# Antibody mutations against a Pseudomonadota aminopeptidase

The target is an aminopeptidase from Pseudomonadota: MVRLADYPQLADLAWNRTDEFIPADEALQLYERNWRFIEPARLNERERNLIERLRAEFGNGDLNA

The starting antibody Fv, with its heavy (HC) and light (LC) chains each numbered sequentially: VH: EVKLEESGGGLVQPGGSMKLSCATSGFDFDNSVVDWVRQSPEKGLEWVAEIFKWDSFYATYYAESVKGRFTISRDDSKRRVYLQMNTLRAEDTGIYYCTGGNADDHYMLYWGQGTLVTVSA VL: DVVMTQTPLSLPVSLGNQASISCRSSQSLLHPLVQTHVHWYLQKPGQSPKLLIYKVSNRASGVPDRFSGSGSGTDFTLKISRVEAEDLGVYFCSQLSPETTTFGSGTKLEIK

Predicted complex (target, then binder):
Amino acid sequence: MVRLADYPQLADLAWNRTDEFIPADEALQLYERNWRFIEPARLNERERNLIERLRAEFGNGDLNA
Amino acid sequence: EVKLEESGGGLVQPGGSMKLSCATSGFDFDNSVVDWVRQSPEKGLEWVAEIFKWDSFYATYYAESVKGRFTISRDDSKRRVYLQMNTLRAEDTGIYYCTGGNADDHYMLYWGQGTLVTVSA
Amino acid sequence: DVVMTQTPLSLPVSLGNQASISCRSSQSLLHPLVQTHVHWYLQKPGQSPKLLIYKVSNRASGVPDRFSGSGSGTDFTLKISRVEAEDLGVYFCSQLSPETTTFGSGTKLEIK
Repeated sequence: MVRLADYPQLADLAWNRTDEFIPADEALQLYERNWRFIEPARLNERERNLIERLRAEFGNGDLNA
Repeated sequence: EVKLEESGGGLVQPGGSMKLSCATSGFDFDNSVVDWVRQSPEKGLEWVAEIFKWDSFYATYYAESVKGRFTISRDDSKRRVYLQMNTLRAEDTGIYYCTGGNADDHYMLYWGQGTLVTVSA
Repeated sequence: DVVMTQTPLSLPVSLGNQASISCRSSQSLLHPLVQTHVHWYLQKPGQSPKLLIYKVSNRASGVPDRFSGSGSGTDFTLKISRVEAEDLGVYFCSQLSPETTTFGSGTKLEIK
């Protein structure tokens, strides 16, 4: 489970959600479907680390490290 | 001072192949969005492909009309972006522009001068 | 795919007059992220296109304040308050979607 309030750009992608938490695989899907709307230089360290962990855990072994 | 310089265009027969190159300088290539956009009298400006890079994250995107035939790629050491075009058709004819921006800005801030591709029997 | 419909296709205007160009998206743009990714480009004769307005209403560096952009939903407008000779060319709108980028058909601004 991922707390939306902790991750500003993820929260923007989930603009129509009222949930405090969403499933981690759903968070990854939101990032991957909307990657072109993410501003990477404006990611804070917490959100950057989340994205890296999500891709490692759920990313079907397709890591671009 | 930012520069984008396309090369590799020319005359090619239908079904042929061609590789375009975009030499970049003067911006943060390591964290960038680079697109190929083509222009013809019949279709105006038509987006072709995009390669996005930010640190370890890569993504590529293609217009439906070129999927499976065109491949966008980059060479980080040479600071170049390429467009491999296979199975060329007459409708691929046009001026091909390389465009660039930083990774936060998914709009085409910098444009090259273009290279002409002509697909004709 | 999103289709961007520009009107008019040709716009003759006298110097000093106002010009207005419309761009309409085939998809609803109520999603905040999609609504904010509409851009305008100017291609002067013999030149490559150049960014004019980004994210609906923001002028790119060096763009005079006589250029303004506005819009929401599916309807977007570029206005030139007092047309000058250097404004001659073709204006294109564009929109970013999750998987594609789409340009409008272009509006040719002609000085009478």

All structures and outcomes here are model predictions, untested by experiment.

## HC p.Asp104Ser

Does HC p.Asp104Ser weaken or strengthen the binder's grip?

It is predicted to weaken it, so the starting design remains the baseline. In CDR-H3, serine keeps the hydrogen bond to the target's Ala41 backbone but loses aspartate's packing against Glu39 and Ala41. Meanwhile LC Leu33 leaves target Phe37, and HC Asp55 nears the like-charged target Glu52. Any of these shifts could contribute.

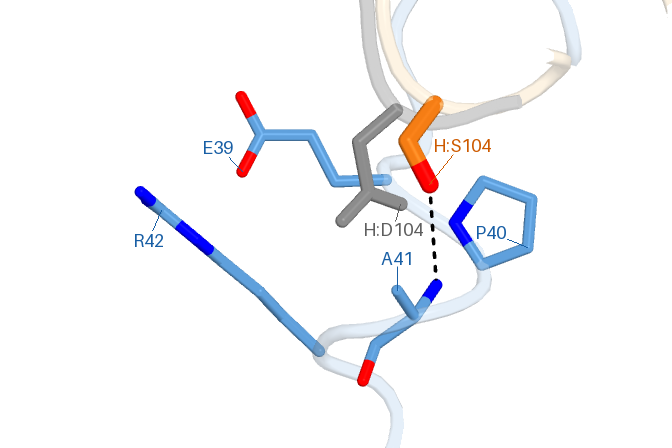
HC p.Asp104Ser beside target Glu39 and Ala41, with the old side chain gray, the new one orange and target residues blue. Throughout, dashed lines are the polar contacts of just the one model drawn; the text goes by what most predictions agree on, which may be fewer bonds.

## HC p.Ser56Tyr + LC p.Leu33Phe

HC p.Ser56Tyr + LC p.Leu33Phe: keep or toss?

Toss; predicted binding worsens. In CDR-H2, tyrosine reaches target Glu52 and Arg55, hydrogen-bonding to the glutamate, where serine made no lasting contact. In CDR-L1, phenylalanine trades target Leu13 and Phe37 for Asp12 and Trp15. HC Asp104 also loses its packing with target Glu39. Neither mutation can be blamed alone.

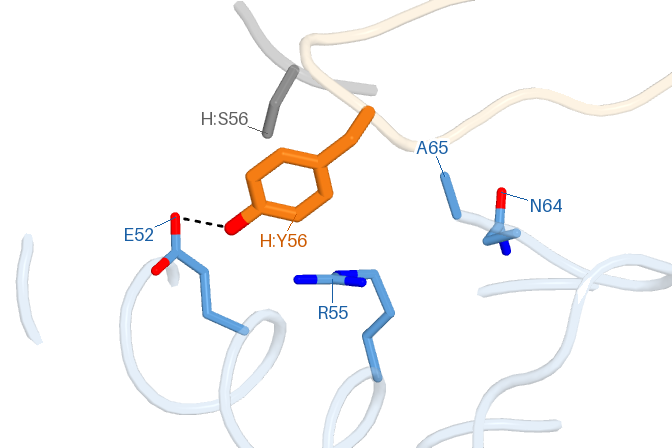
HC p.Ser56Tyr near target Glu52 and Arg55.

## HC p.Phe52Met

Is HC p.Phe52Met a good or bad idea for binding?

A good idea: predicted affinity rises, and this becomes the baseline. The CDR-H2 phenylalanine rested against target Trp35 and Pro40, while methionine keeps only Trp35. HC Asp104 picks up target Pro40, and HC Trp54 loses target Arg48. A flexible chain may settle here more easily than a rigid ring, though the contacts show no obvious gain.

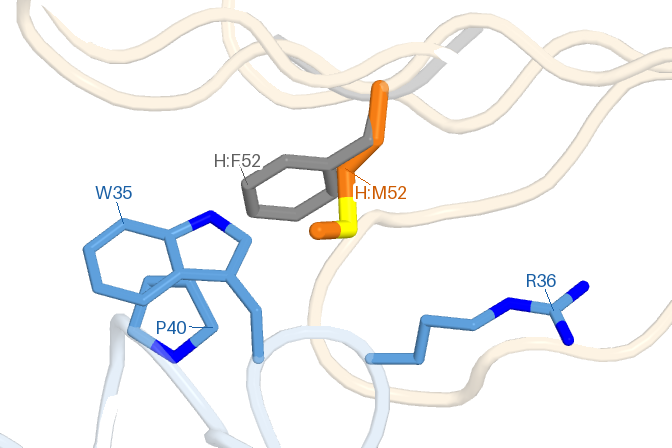
HC p.Phe52Met beside target Trp35, Arg36 and Pro40.

## HC p.Met52Leu + HC p.Ser56Thr + LC p.Glu99Ile

Which way does HC p.Met52Leu + HC p.Ser56Thr + LC p.Glu99Ile shift affinity?

Downward, in the prediction, so the baseline stays. Leucine meets target Trp35 as methionine did, threonine loses serine's faint contacts, and CDR-L3 position 99 still only grazes target Arg36. These small differences do not explain the drop.

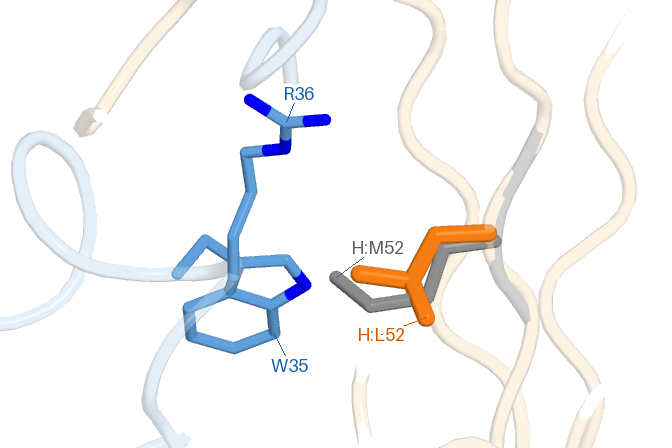
HC p.Met52Leu beside target Trp35 and Arg36.

## HC p.His106Phe

Is there any binding penalty from HC p.His106Phe?

Yes, a large predicted penalty, and the mutation is dropped. This CDR-H3 histidine lies against target Arg36 and hydrogen-bonds to its backbone. Phenylalanine's side chain cannot make that bond, which may be the cause, but the mutant's placement is too uncertain to show its contacts.

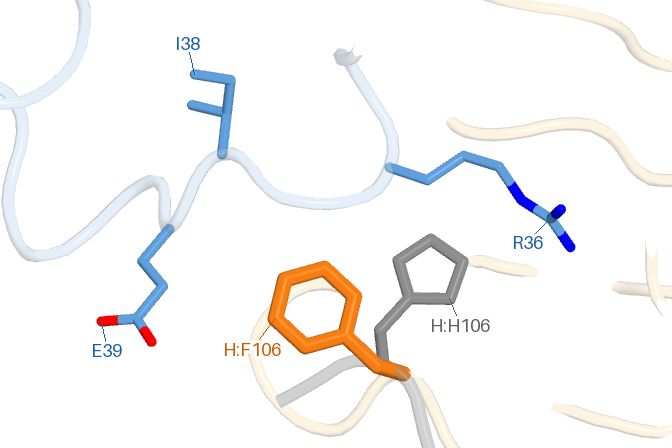
HC p.His106Phe near target Arg36, Ile38 and Glu39.

## HC p.Asp104Gly + LC p.Leu33Ile + LC p.Pro98Tyr

After HC p.Asp104Gly + LC p.Leu33Ile + LC p.Pro98Tyr, does the binder attach better?

No, it is predicted to attach less well, and the baseline stands. Glycine gives up the hydrogen bond to target Ala41 and the snug fit along Glu39 to Ala41. Isoleucine moves from target Phe37 to Asp12 and Trp15, while the CDR-L3 tyrosine retains proline's Phe37 contact. The lost bond is a plausible cost, but it is not isolated.

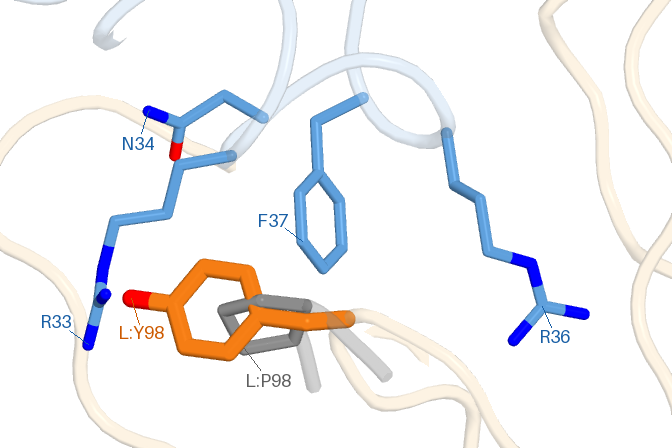
LC p.Pro98Tyr near target Arg33, Asn34, Arg36 and Phe37.

## HC p.Asp35Thr + HC p.Ser56Leu

Does HC p.Asp35Thr + HC p.Ser56Leu loosen or tighten the grip?

It is predicted to tighten it, and both mutations join the baseline. CDR-H1 position 35 has no persistent target contact before or after. Leucine merely brushes target Asn64, where serine brushed Glu52 and Asp62. The contacts leave the gain unexplained; an indirect effect on the binder's loops is possible.

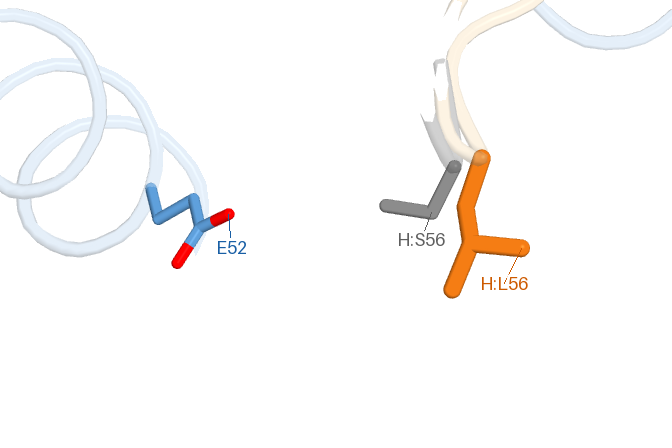
HC p.Ser56Leu near target Glu52.

## HC p.Asp55Glu + HC p.Ala59Ser + HC p.His106Leu

HC p.Asp55Glu + HC p.Ala59Ser + HC p.His106Leu: keep or toss?

Toss; predicted binding worsens sharply. In CDR-H2, glutamate preserves the salt bridge to target Arg48, and serine, like alanine, only skims Trp35. Leucine touches target Arg36 and Phe37 but forfeits the hydrogen bond to the Arg36 backbone. The phenylalanine result makes HC position 106 the leading suspect, without proving it.

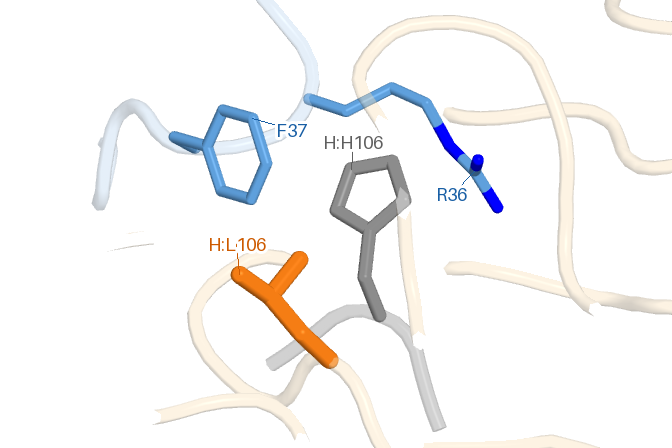
HC p.His106Leu beside target Arg36 and Phe37.

## LC p.Ser97Pro

Is LC p.Ser97Pro a good or bad idea?

A bad idea: predicted binding drops steeply, so serine stays. This CDR-L3 residue hydrogen-bonds to target Arg36 through its own backbone. Proline restricts backbone geometry and lacks an amide hydrogen, so it may distort that arrangement. The mutant cannot be positioned reliably enough to tell.

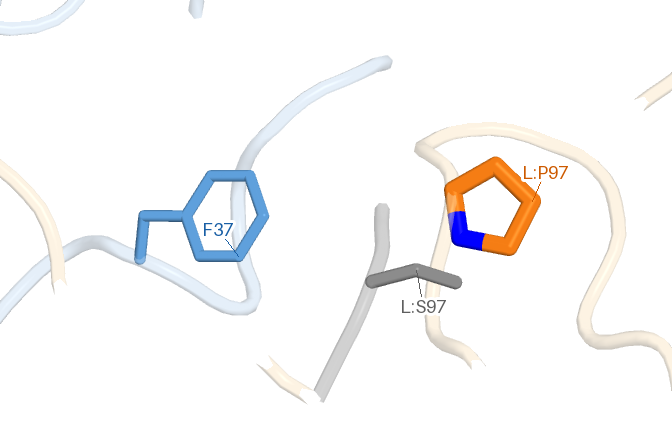
LC p.Ser97Pro near target Phe37.

## HC p.Tyr58His + LC p.Pro98Leu

In which direction does HC p.Tyr58His + LC p.Pro98Leu move affinity?

Far downward, by prediction, and neither mutation is kept. In the baseline, the CDR-H2 tyrosine leans on target Asn64 and the proline on Phe37. Replacing them could disturb packing or loop shape, but the mutant has no dependable modelled arrangement, and the two effects cannot be separated.

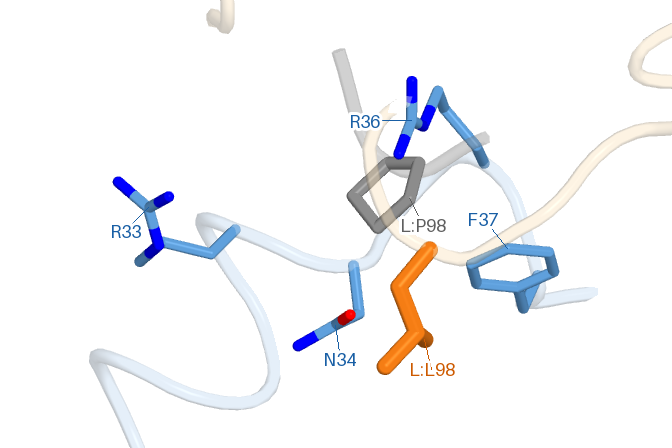
LC p.Pro98Leu near target Arg33, Asn34, Arg36 and Phe37.

## HC p.His106Lys

Does HC p.His106Lys carry a binding penalty?

None is predicted, and no bonus either, so the baseline keeps histidine. Lysine preserves the contacts with target Arg36, adds a hydrogen bond to the Ile38 backbone and touches Phe37. Unlike phenylalanine and leucine, it can donate side-chain hydrogen bonds, which probably explains why it is tolerated. HC Asp104 now sits near the like-charged target Glu39, perhaps offsetting any gain.

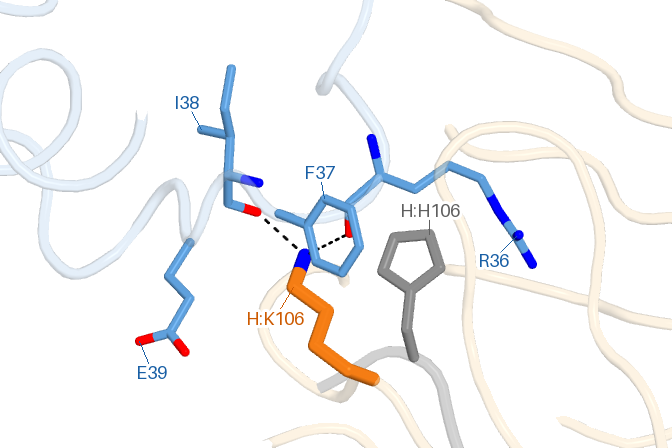
HC p.His106Lys beside target Arg36, Phe37, Ile38 and Glu39.

## LC p.Leu33Glu

Does the binder attach better after LC p.Leu33Glu?

No, predicted attachment is weaker, and leucine stays. A nonpolar contact with target Phe37 gives way to a negative charge close to target Asp12. Repulsion between the two carboxylates is a likely reason.

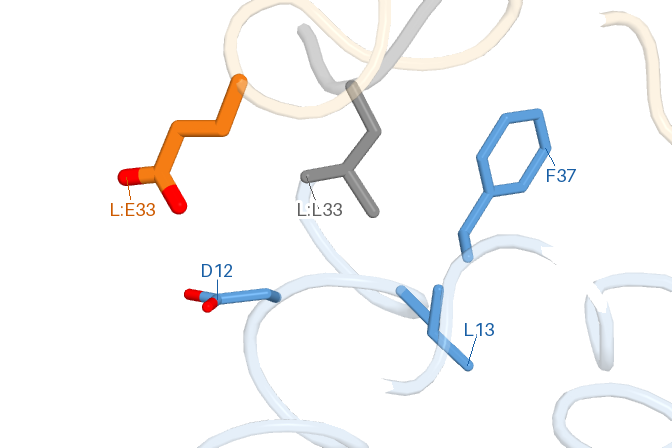
LC p.Leu33Glu near target Asp12, Leu13 and Phe37.

## HC p.Ala59Tyr

Does HC p.Ala59Tyr weaken or strengthen the grip?

It weakens the predicted grip and is set aside. Alanine only grazed target Trp35 and Leu63, whereas tyrosine presses against both and hydrogen-bonds to Arg55. However, HC Asp55 loses its salt bridge to target Arg48, and HC Phe57 leaves target Trp35. The bulky ring seems to win its contacts at its neighbours' expense.

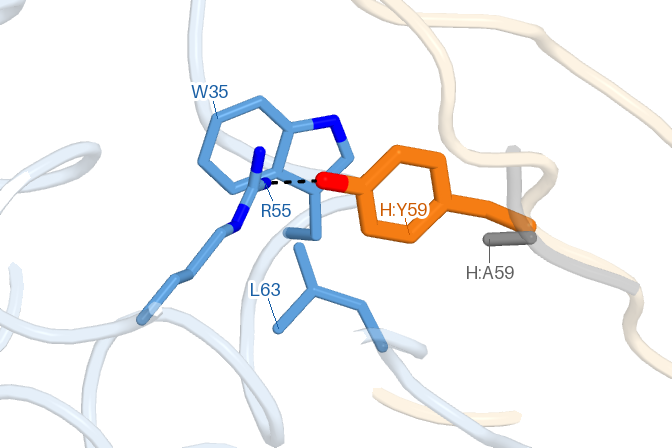
HC p.Ala59Tyr among target Trp35, Arg55 and Leu63.

## LC p.Ser97Ala

LC p.Ser97Ala: keep or toss?

Either would do, as predicted binding is about the same; the baseline retains serine. Alanine makes the same main-chain hydrogen bond to target Arg36. Together with the proline result, this suggests that the backbone matters here and the hydroxyl is dispensable.

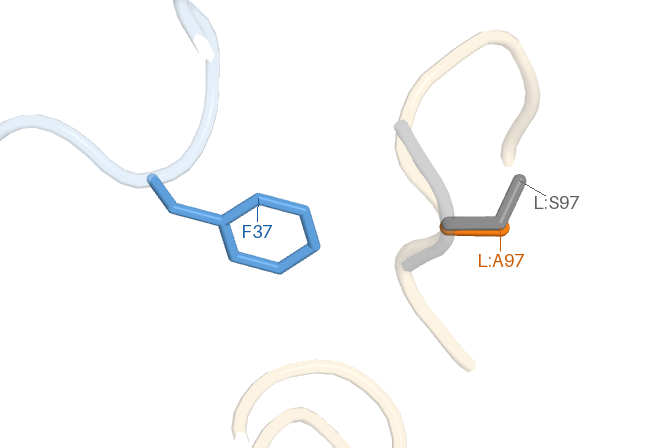
LC p.Ser97Ala near target Phe37.

## HC p.Asp55Arg + HC p.Tyr58Phe + LC p.Leu33Ile

Is HC p.Asp55Arg + HC p.Tyr58Phe + LC p.Leu33Ile a good or bad idea?

A bad idea: predicted binding falls sharply, leaving the baseline in place. Arginine cannot pair with target Arg48 and only brushes Glu52. Phenylalanine loses tyrosine's contact with target Asn64, and isoleucine again swaps Phe37 for Asp12 and Trp15. The charge reversal is a likely contributor, though it is not tested alone.

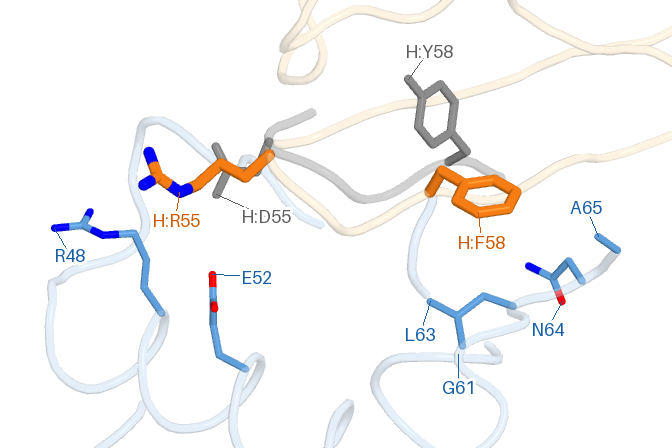
HC p.Asp55Arg + HC p.Tyr58Phe near target Arg48, Glu52, Leu63 and Asn64.

## LC p.Leu33Pro

Which way does LC p.Leu33Pro shift affinity?

Neither way; predicted affinity is essentially unchanged, and the baseline stays. Proline leaves target Phe37 for Asp12 and Trp15, while LC His31 and LC Pro32 lose their hold on that tryptophan. CDR-L1 apparently has another workable fit, so losing the Phe37 contact need not itself be costly.

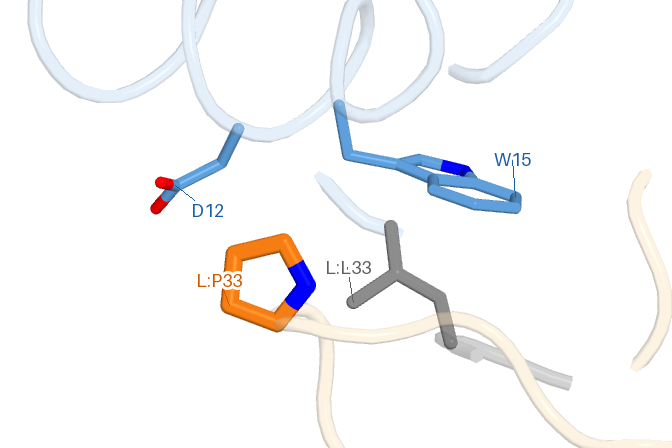
LC p.Leu33Pro near target Asp12 and Trp15, with the old binder superimposed on the new pose.

## HC p.Asp104Ser + HC p.His106Lys + LC p.His31Asn

Is there any binding penalty from HC p.Asp104Ser + HC p.His106Lys + LC p.His31Asn?

None; the prediction is a bonus, and this becomes the baseline. Serine keeps the Glu39 contact and the Ala41 hydrogen bond on the target, while lysine bonds to the backbones of Arg36 and Ile38. In CDR-L1, asparagine stays against target Trp15 without histidine's hydrogen bond. HC Met52 moves from target Trp35 to Arg36.

Separately, the serine lowered predicted binding in the starting design and the lysine was neutral. Together they may help because serine removes the repulsion with target Glu39 that accompanied lysine. The asparagine or the earlier mutations could also be responsible.

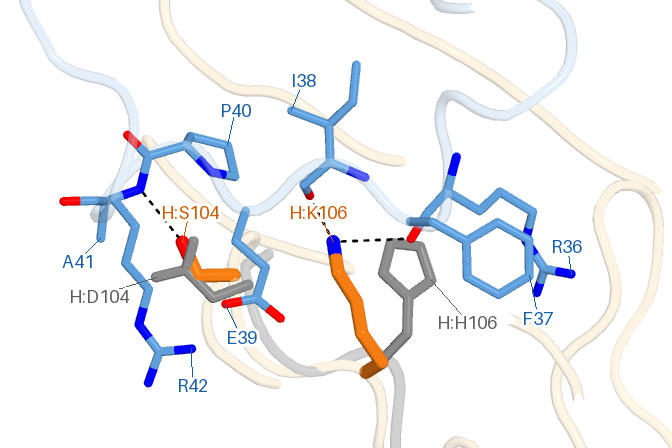
HC p.Asp104Ser + HC p.His106Lys along target Arg36 to Arg42.

## The resulting design

The best design carries HC p.Asp35Thr + HC p.Phe52Met + HC p.Ser56Leu + HC p.Asp104Ser + HC p.His106Lys + LC p.His31Asn. It is predicted to bind far better than the start, with moderate confidence in the modelled interface.

Its sequence is: VH: EVKLEESGGGLVQPGGSMKLSCATSGFDFDNSVVTWVRQSPEKGLEWVAEIMKWDLFYATYYAESVKGRFTISRDDSKRRVYLQMNTLRAEDTGIYYCTGGNASDKYMLYWGQGTLVTVSA VL: DVVMTQTPLSLPVSLGNQASISCRSSQSLLNPLVQTHVHWYLQKPGQSPKLLIYKVSNRASGVPDRFSGSGSGTDFTLKISRVEAEDLGVYFCSQLSPETTTFGSGTKLEIK

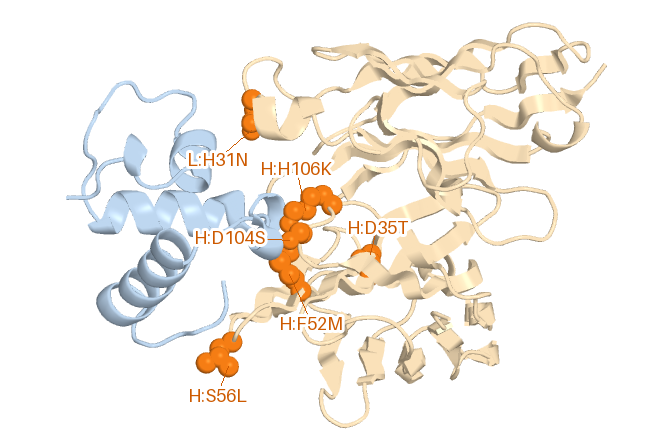
The whole final complex, with the target pale blue, the binder pale orange and side chains that differ from the start as orange spheres.

## What this target wants

The predictions favor a binder built around target Arg36 and Phe37. Arg36 takes a salt bridge from HC Glu50 and hydrogen bonds from LC Ser97, Thr100 and Thr101, while LC Leu33, His37, Leu96 and Pro98 surround Phe37. HC position 106 appears to need a hydrogen-bond donor, histidine or lysine. The best design pairs lysine with serine at HC 104, which bonds to the target's Ala41 backbone.

Further out, the modelled interface uses aromatic HC Trp54 and Phe57 against target Trp35, with flexible methionine preferred to phenylalanine at HC 52. It pairs an acid at HC 55 with target Arg48, and LC Lys55 with target Glu39.

The predictions argue against proline at LC 97, an acid at LC 33, a bulky ring at HC 59, nonpolar residues at HC 106 and, less certainly, a positive charge at HC 55. Added contacts alone do not ensure better predicted binding, and a mutation's value can depend on those around it.